Scientist: The target is ribose 1,5-bisphosphate phosphokinase PhnN from Pseudomonadota: MRGRLIYLIGPSGAGKDSLLDAARESLAGRGVRIARRVITRSAEAVGEAAHSVSPQEFERLEAQGAFALSWRANGLAYGITVEIDEWLASGEQVLVNGSRGYLGTARERYPDLLAVLLSVEQDVLRQRLHARGRETAEQIESRLARNALFAGELDDYIRLDNSTPLSESVERLLALIDEHVPRD

The starting minibinder is: QSYSFESERELRAALRFLERVLDGELDRDYFDDDDEDADTPAARARARAAADTPEGRRDRAWARRTYDRLSQ

The predicted pose of the binder on its target:
Amino acid sequence: MRGRLIYLIGPSGAGKDSLLDAARESLAGRGVRIARRVITRSAEAVGEAAHSVSPQEFERLEAQGAFALSWRANGLAYGITVEIDEWLASGEQVLVNGSRGYLGTARERYPDLLAVLLSVEQDVLRQRLHARGRETAEQIESRLARNALFAGELDDYIRLDNSTPLSESVERLLALIDEHVPRD
Amino acid sequence: QSYSFESERELRAALRFLERVLDGELDRDYFDDDDEDADTPAARARARAAADTPEGRRDRAWARRTYDRLSQ
Repeated sequence: MRGRLIYLIGPSGAGKDSLLDAARESLAGRGVRIARRVITRSAEAVGEAAHSVSPQEFERLEAQGAFALSWRANGLAYGITVEIDEWLASGEQVLVNGSRGYLGTARERYPDLLAVLLSVEQDVLRQRLHARGRETAEQIESRLARNALFAGELDDYIRLDNSTPLSESVERLLALIDEHVPRD
Repeated sequence: QSYSFESERELRAALRFLERVLDGELDRDYFDDDDEDADTPAARARARAAADTPEGRRDRAWARRTYDRLSQ
């Protein structure tokens, strides 16, 4: 039985990375792999969830057909290698930390993907973005307004609330996977 | 398509964001990644460099349509 792609999306500050870090062992126990992202952020490594390459190397890999999914955002390039197709064929589930704007294209390749929107109440998200200390109040309000734009354009997804303690969100993610993803 | 804004302030912020995408200062997915920097000079420079790529043109087309819809 072929595994299913789980396409996790959500606005910055929603806690996607923290959720995945917290859920990693439990996901592995359910046969869910978290796909590594290949990213063109040339000056900095982005932990264990990503592999940094130069823009030139990214273009070479893309031209060679190395990516199952690839997109551009914020002037950077992101790729998920075709290795996920071998995992899916073996019956493993694959979770991708994806982009909201790329979801439509991702569905062309994986029509049965499970889209999961990590959502956070507006006031909670505002507080989290302020705590990051990277943006002005005006920039934060622009992000919140942008989130409303994307929510109105997305369809056929399951909402996962991350406004409460992280352990509750992990439980919700696992229950959502157990409900919507076949297991032997 | 359905848009839900709780205040005129939120709508104005959305329109300002769309204007910046149209100007090539930001792209559509600029704020999706938890690890991405905010609206910085470096991020704006990357967005301008990408503005005439197929992806950048798609972002601006989307921004034009959405702006026109919201401003009616």

Colleague: All structures and outcomes here come from computation, not experiment.

Scientist: True or false: with histidine in place of Arg28 and lysine in place of Asp34, the binder holds less tightly than the starting design.

Colleague: False; predicted binding is roughly equal, so the start remains our template, the best design so far. Position 28 loses its salt bridge to the target's Glu153, and position 34 its hydrogen bonds to the target's backbone. The pose shifts, and new contacts, including binder Tyr30 against target Arg146, may compensate.

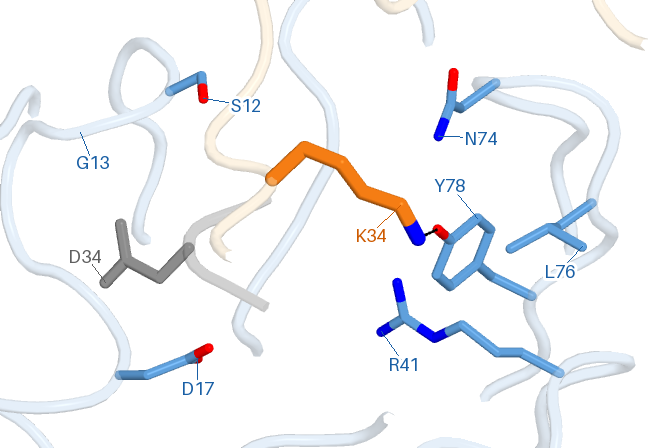
Lysine (orange) in place of Asp34 (gray), with target residues in blue, including Gly13, Asp17 and Arg41. Dashes in these pictures mark polar contacts in a single prediction; the text counts only contacts that most of the models share.

Scientist: Give a verdict on glycine in place of Glu10: tighter, looser or the same?

Colleague: About the same, as modelled, so the template stays. The hydrogen bond to the target's Gln122 disappears, and glycine only grazes its Ala145. That bond seems to contribute little.

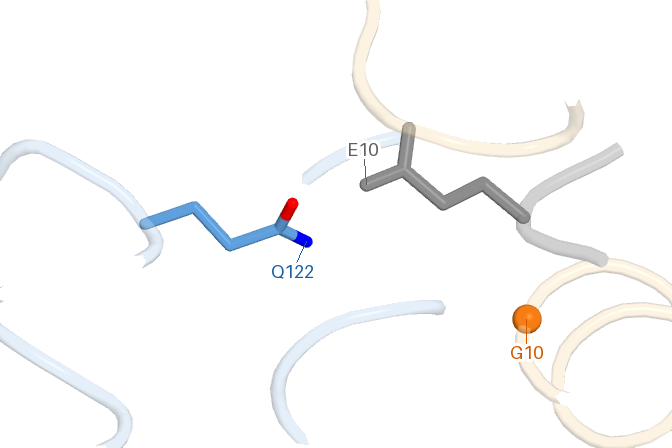
Glycine in place of Glu10, with target Gln122.

Scientist: Is serine in place of Ala13, with aspartate in place of Glu36, favourable or unfavourable?

Colleague: Neither; the prediction looks neutral, and neither is kept. Serine, like alanine, hardly reaches the target. The shorter aspartate loses a salt bridge to the target's Arg41, which may be dispensable or offset by contacts elsewhere.

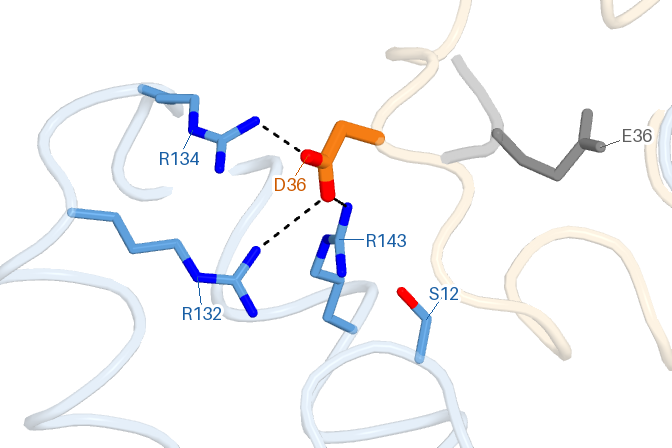
Aspartate in place of Glu36, the old binder overlaid on the new pose, with target Ser12, Arg132, Arg134 and Arg143.

Scientist: In which direction do leucine in place of Asp33 and asparagine in place of Trp62 push binding?

Colleague: Downward, in the prediction, so both are dropped. In the template, Asp33 forms a salt bridge with target Arg37, while Trp62 lies against target Glu153 and hydrogen-bonds to it. Leucine lacks the charge and asparagine the broad ring, but the variant cannot be placed reliably enough to say what they do instead.

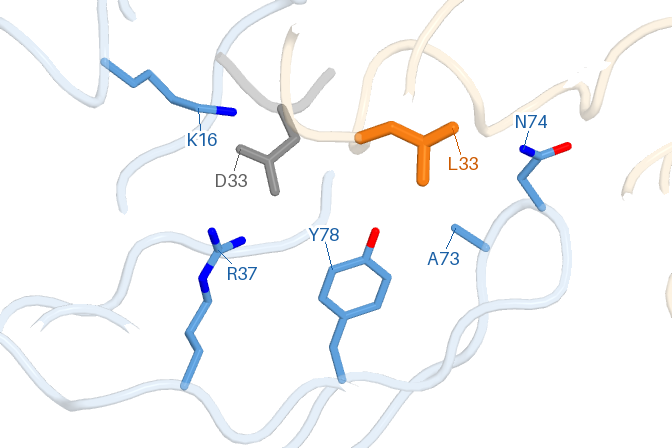
Leucine in place of Asp33, with target Lys16, Arg37 and Asn74.

Scientist: Would arginine in place of Ser2 and threonine in place of Glu10 help or hurt?

Colleague: They are predicted to help, and both enter the template. Arg2 gives up a backbone hydrogen bond to target Gly152. Thr10 trades the bond to target Gln122 for one to Glu141 and nestles against the target's Leu144 and Ala145, a patch that plausibly suits its hydroxyl and methyl groups. Binder Glu6 also gains a salt bridge to target Arg126. Neither substitution can take sole credit.

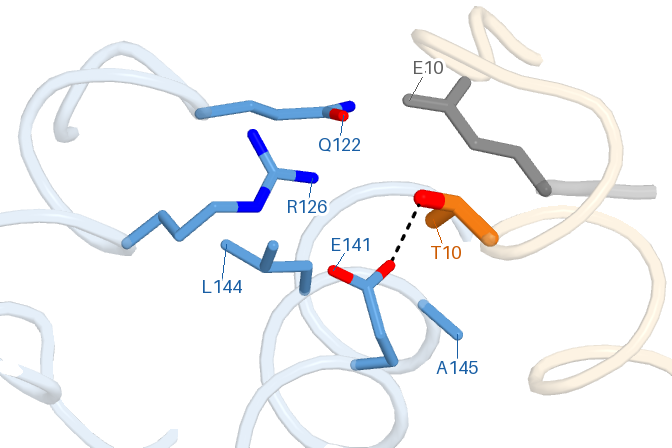
Threonine in place of Glu10, with target Gln122, Glu141, Leu144 and Ala145.

Scientist: True or false: tyrosine in place of both Phe5 and Phe17 loosens binding relative to the template.

Colleague: True, it is computed to bind less tightly, and the template stands. Phe5 rests on the target's Ala148 and Leu149, whereas Tyr5 finds no lasting contact, perhaps because a hydroxyl suits that nonpolar patch poorly. Tyr17 still touches the target's Arg146 and Leu149, though it may share the blame.

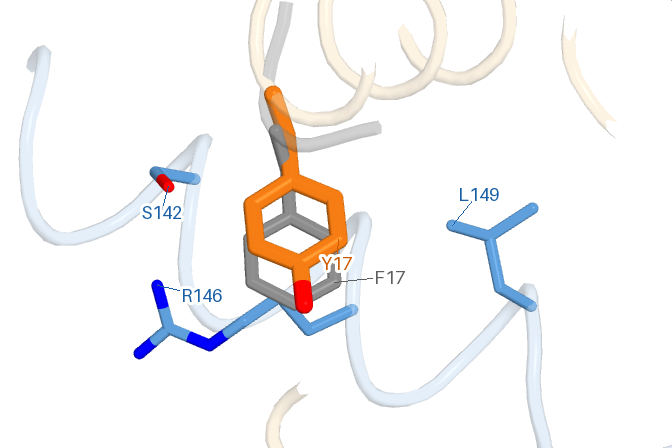
Tyrosine in place of Phe17, with target Ser142, Arg146 and Leu149.

Scientist: What is the verdict on lysine in place of Ala13 with valine in place of Phe17?

Colleague: Looser, by prediction, so neither stays. Lys13 keeps alanine's contact with target Glu141 and adds a salt bridge to target Glu138. The smaller Val17 retains the target's Leu149 but no longer reaches its Arg146. That loss, with others elsewhere, may outweigh the new charge pair.

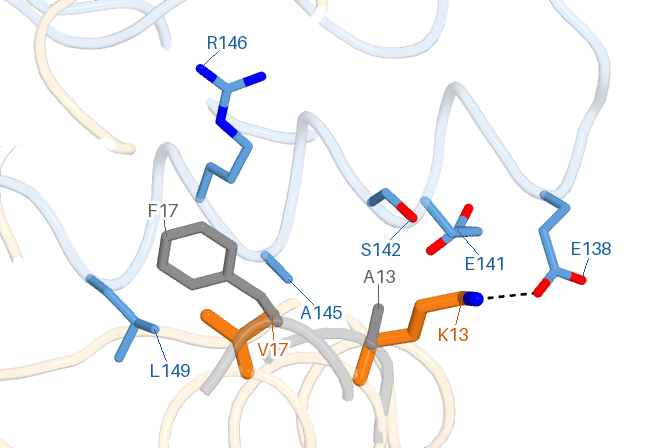
Lysine in place of Ala13 and valine in place of Phe17, with target Glu138, Glu141, Arg146 and Leu149.

Scientist: State whether alanine in place of Arg9, with glutamate in place of Asp32, is favourable or unfavourable.

Colleague: Favourable, with a large predicted gain, making this the template. Ala9 touches target Glu141 as arginine does. Glu32 keeps aspartate's contacts with the target's Arg100 and Phe150, exchanges a backbone hydrogen bond to its Lys16 for one to Ser12, and adds packing and a hydrogen bond with target Ser99. The extra methylene may give the acid better reach, although removing Arg9 could matter too.

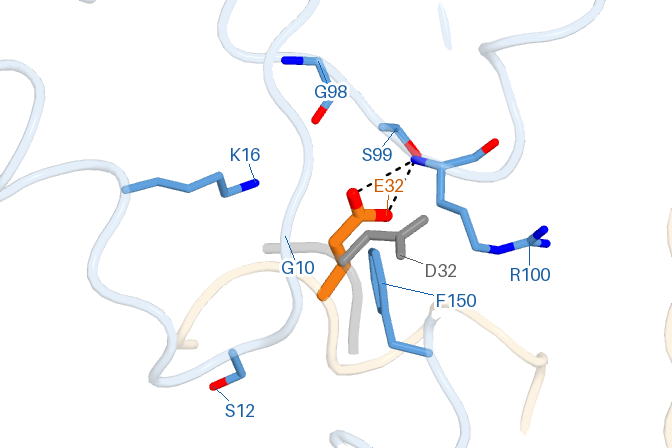
Glutamate in place of Asp32, with target Ser12, Ser99, Arg100 and Phe150.

Scientist: Which way do isoleucine in place of Arg16 and phenylalanine in place of Leu70 move binding?

Colleague: Nowhere much; modelled binding stays put, as does the template. Neither residue at position 16 engages the target consistently, and both at position 70 merely brush its Leu149. These positions probably lie too far out to matter much.

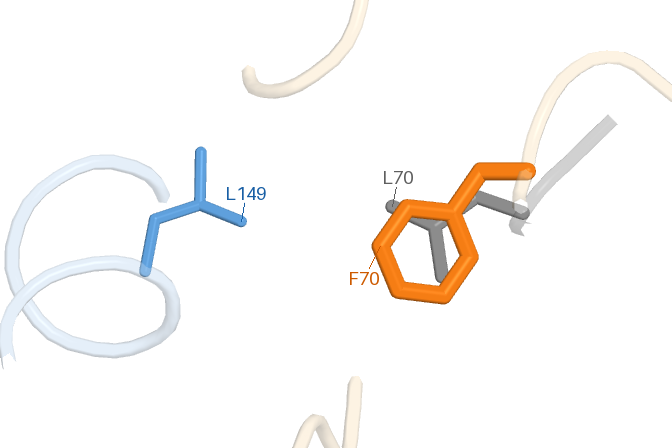
Phenylalanine in place of Leu70, with target Leu149.

Scientist: Would isoleucine in place of Ala13 help or hurt?

Colleague: Hurt, and badly, according to the prediction, so alanine stays. Isoleucine extends the contact from the target's Glu141 to its Ser142 and Ala145, but binder Ser4, Glu6 and Ala9 each lose a contact. The branched side chain may nudge the binder's first helix out of its close fit.

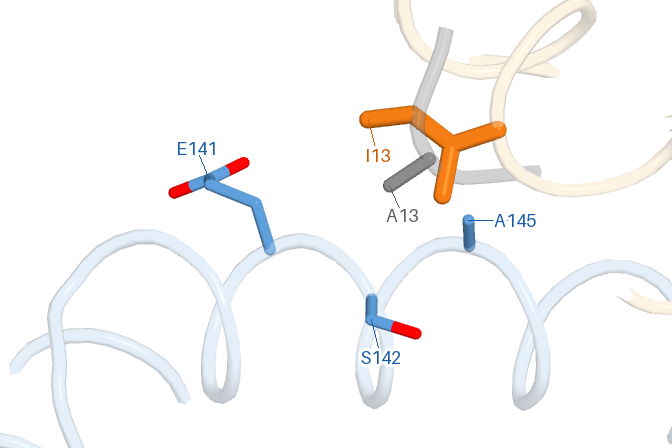
Isoleucine in place of Ala13, with target Glu141, Ser142 and Ala145.

Scientist: True or false: glycine in place of Glu6 with leucine in place of Glu32 weakens binding.

Colleague: True, predicted binding is weaker, and both are discarded. Gly6 loses the salt bridge to target Arg126. Leu32 preserves the backbone bond to target Ser12 and packing with target Phe150, but cannot make glutamate's hydrogen bonds to the target's Ser99 and Arg100. Lost polar contacts at either site could explain the decline.

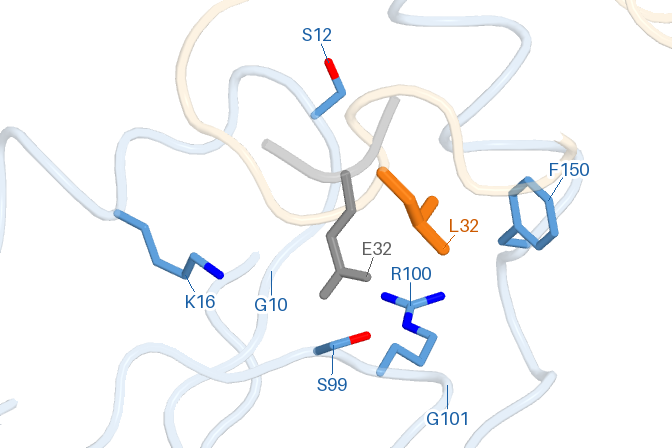
Leucine in place of Glu32, with target Ser12, Ser99, Arg100 and Phe150.

Scientist: Tighter, looser or the same with serine in place of Glu6 and glutamate in place of Phe17?

Colleague: Tighter, as computed, and both join the template. Ser6 replaces the salt bridge with hydrogen bonds to the target's Gln122 and Arg126, and removes a negative charge beside its Asp123. Glu17 gives up contact with target Leu149 but stays against target Arg146, now with a salt bridge. Better charge matching at both sites is plausible, though the trial cannot separate them.

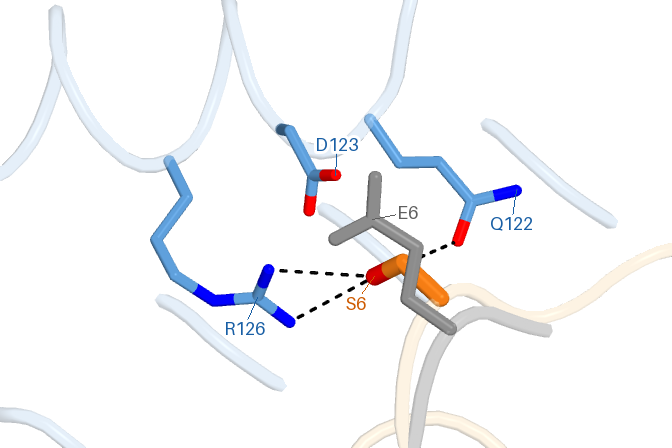
Serine in place of Glu6, with target Gln122, Asp123 and Arg126.

Scientist: Is aspartate in place of Thr10, with phenylalanine in place of Glu17, favourable or unfavourable?

Colleague: Strongly unfavourable in the prediction, so the template is unchanged. Asp10 loses threonine's packing and its hydrogen bonds to the target's Arg126 and Glu141, and probably repels that glutamate. Phe17 regains target Leu149 but forfeits the salt bridge to target Arg146. The pose shifts, and binder Ser6 loses its bonds to target Gln122.

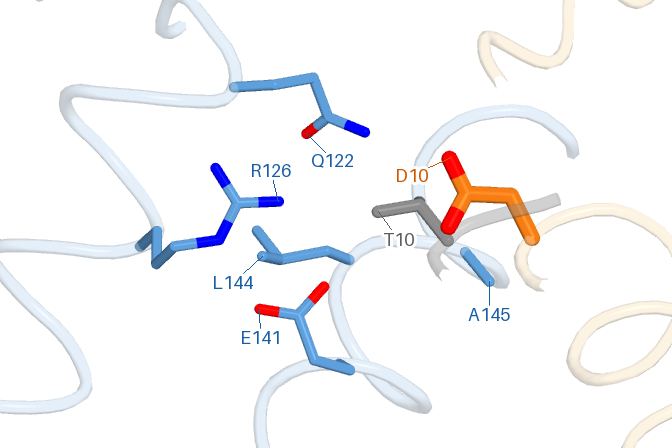
Aspartate in place of Thr10, with target Arg126, Glu141, Leu144 and Ala145.

Scientist: In which direction does valine in place of Ala14 push binding?

Colleague: Sharply downward, as modelled, so alanine is retained. Valine keeps the contact with the target's Leu149 and adds its Ala145, yet binder Ser4 and Ser6 lose contacts with target Gln122. As at position 13, extra bulk seems to disturb the fit further along the chain.

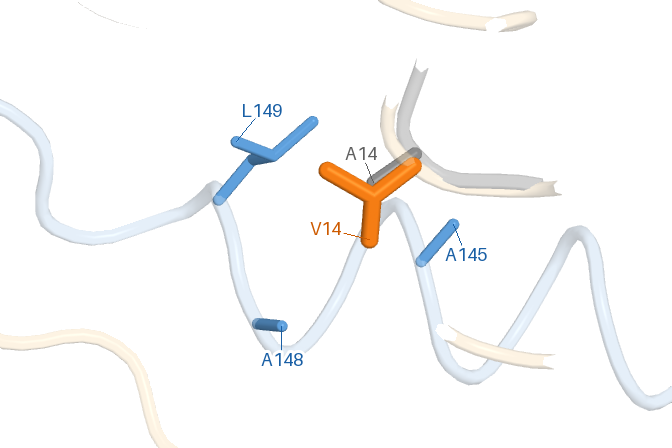
Valine in place of Ala14, with target Ala145, Ala148 and Leu149.

Scientist: Would glutamine in place of Asp27 help or hurt?

Colleague: It is predicted to help, and this becomes the template. The substitution removes a negative charge, but neither residue makes a persistent contact with the target here, so the contacts do not explain the gain.

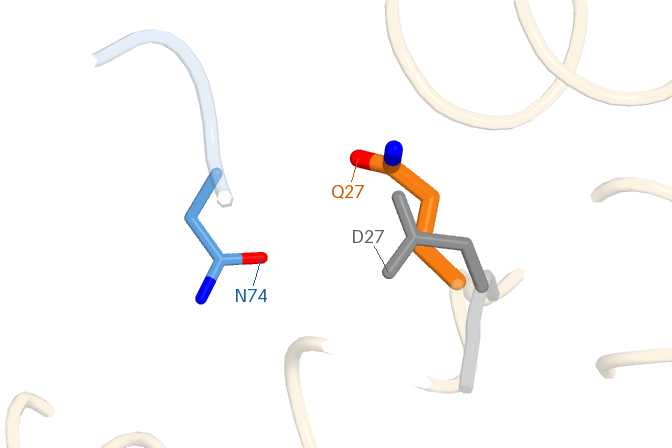
Glutamine in place of Asp27, with target Asn74.

Scientist: Which design comes out best overall?

Colleague: That one, carrying Arg2, Ser6, Ala9, Thr10, Glu17, Gln27 and Glu32. Its interface is confidently modelled, and its predicted binding is far better than the starting design's.

Its sequence is: QRYSFSSEATLRAALRELERVLDGELQRDYFEDDDEDADTPAARARARAAADTPEGRRDRAWARRTYDRLSQ

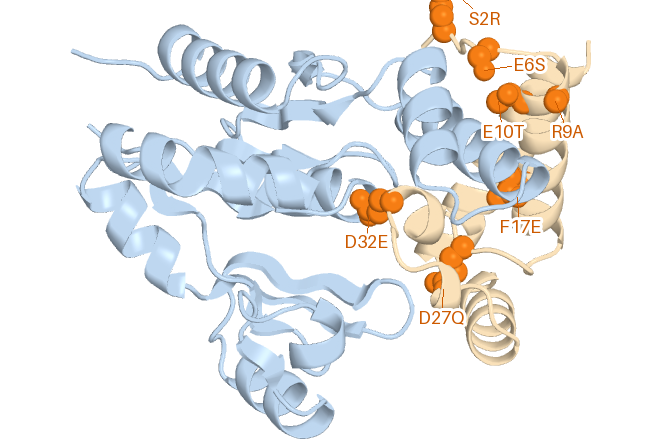
The final complex, with the target pale blue, the binder pale orange and side chains that differ from the start as orange spheres.

Scientist: What does this target want from a binder?

Colleague: The predictions favour a close fit along the target helix from Glu141 to Phe150. On the binder, that means threonine at 10 for hydrogen bonding and packing, small residues at 13 and 14, and Tyr3, Leu18, Phe31 and Trp62 around the target's Leu149. They also favour matched polar groups: Ser6 for the target's Gln122 and Arg126, Glu17 for its Arg146, and Glu32 for its Ser99 and the backbone of Arg100. The preferences at 6, 10, 17 and 32 come from paired substitutions, so each is less certain alone.

The clearest thing to avoid is branched bulk at 13 or 14, which adds local contacts yet greatly weakens predicted binding. Paired trials also caution against aspartate at 10, tyrosine at 5, and leucine at 32 or 33.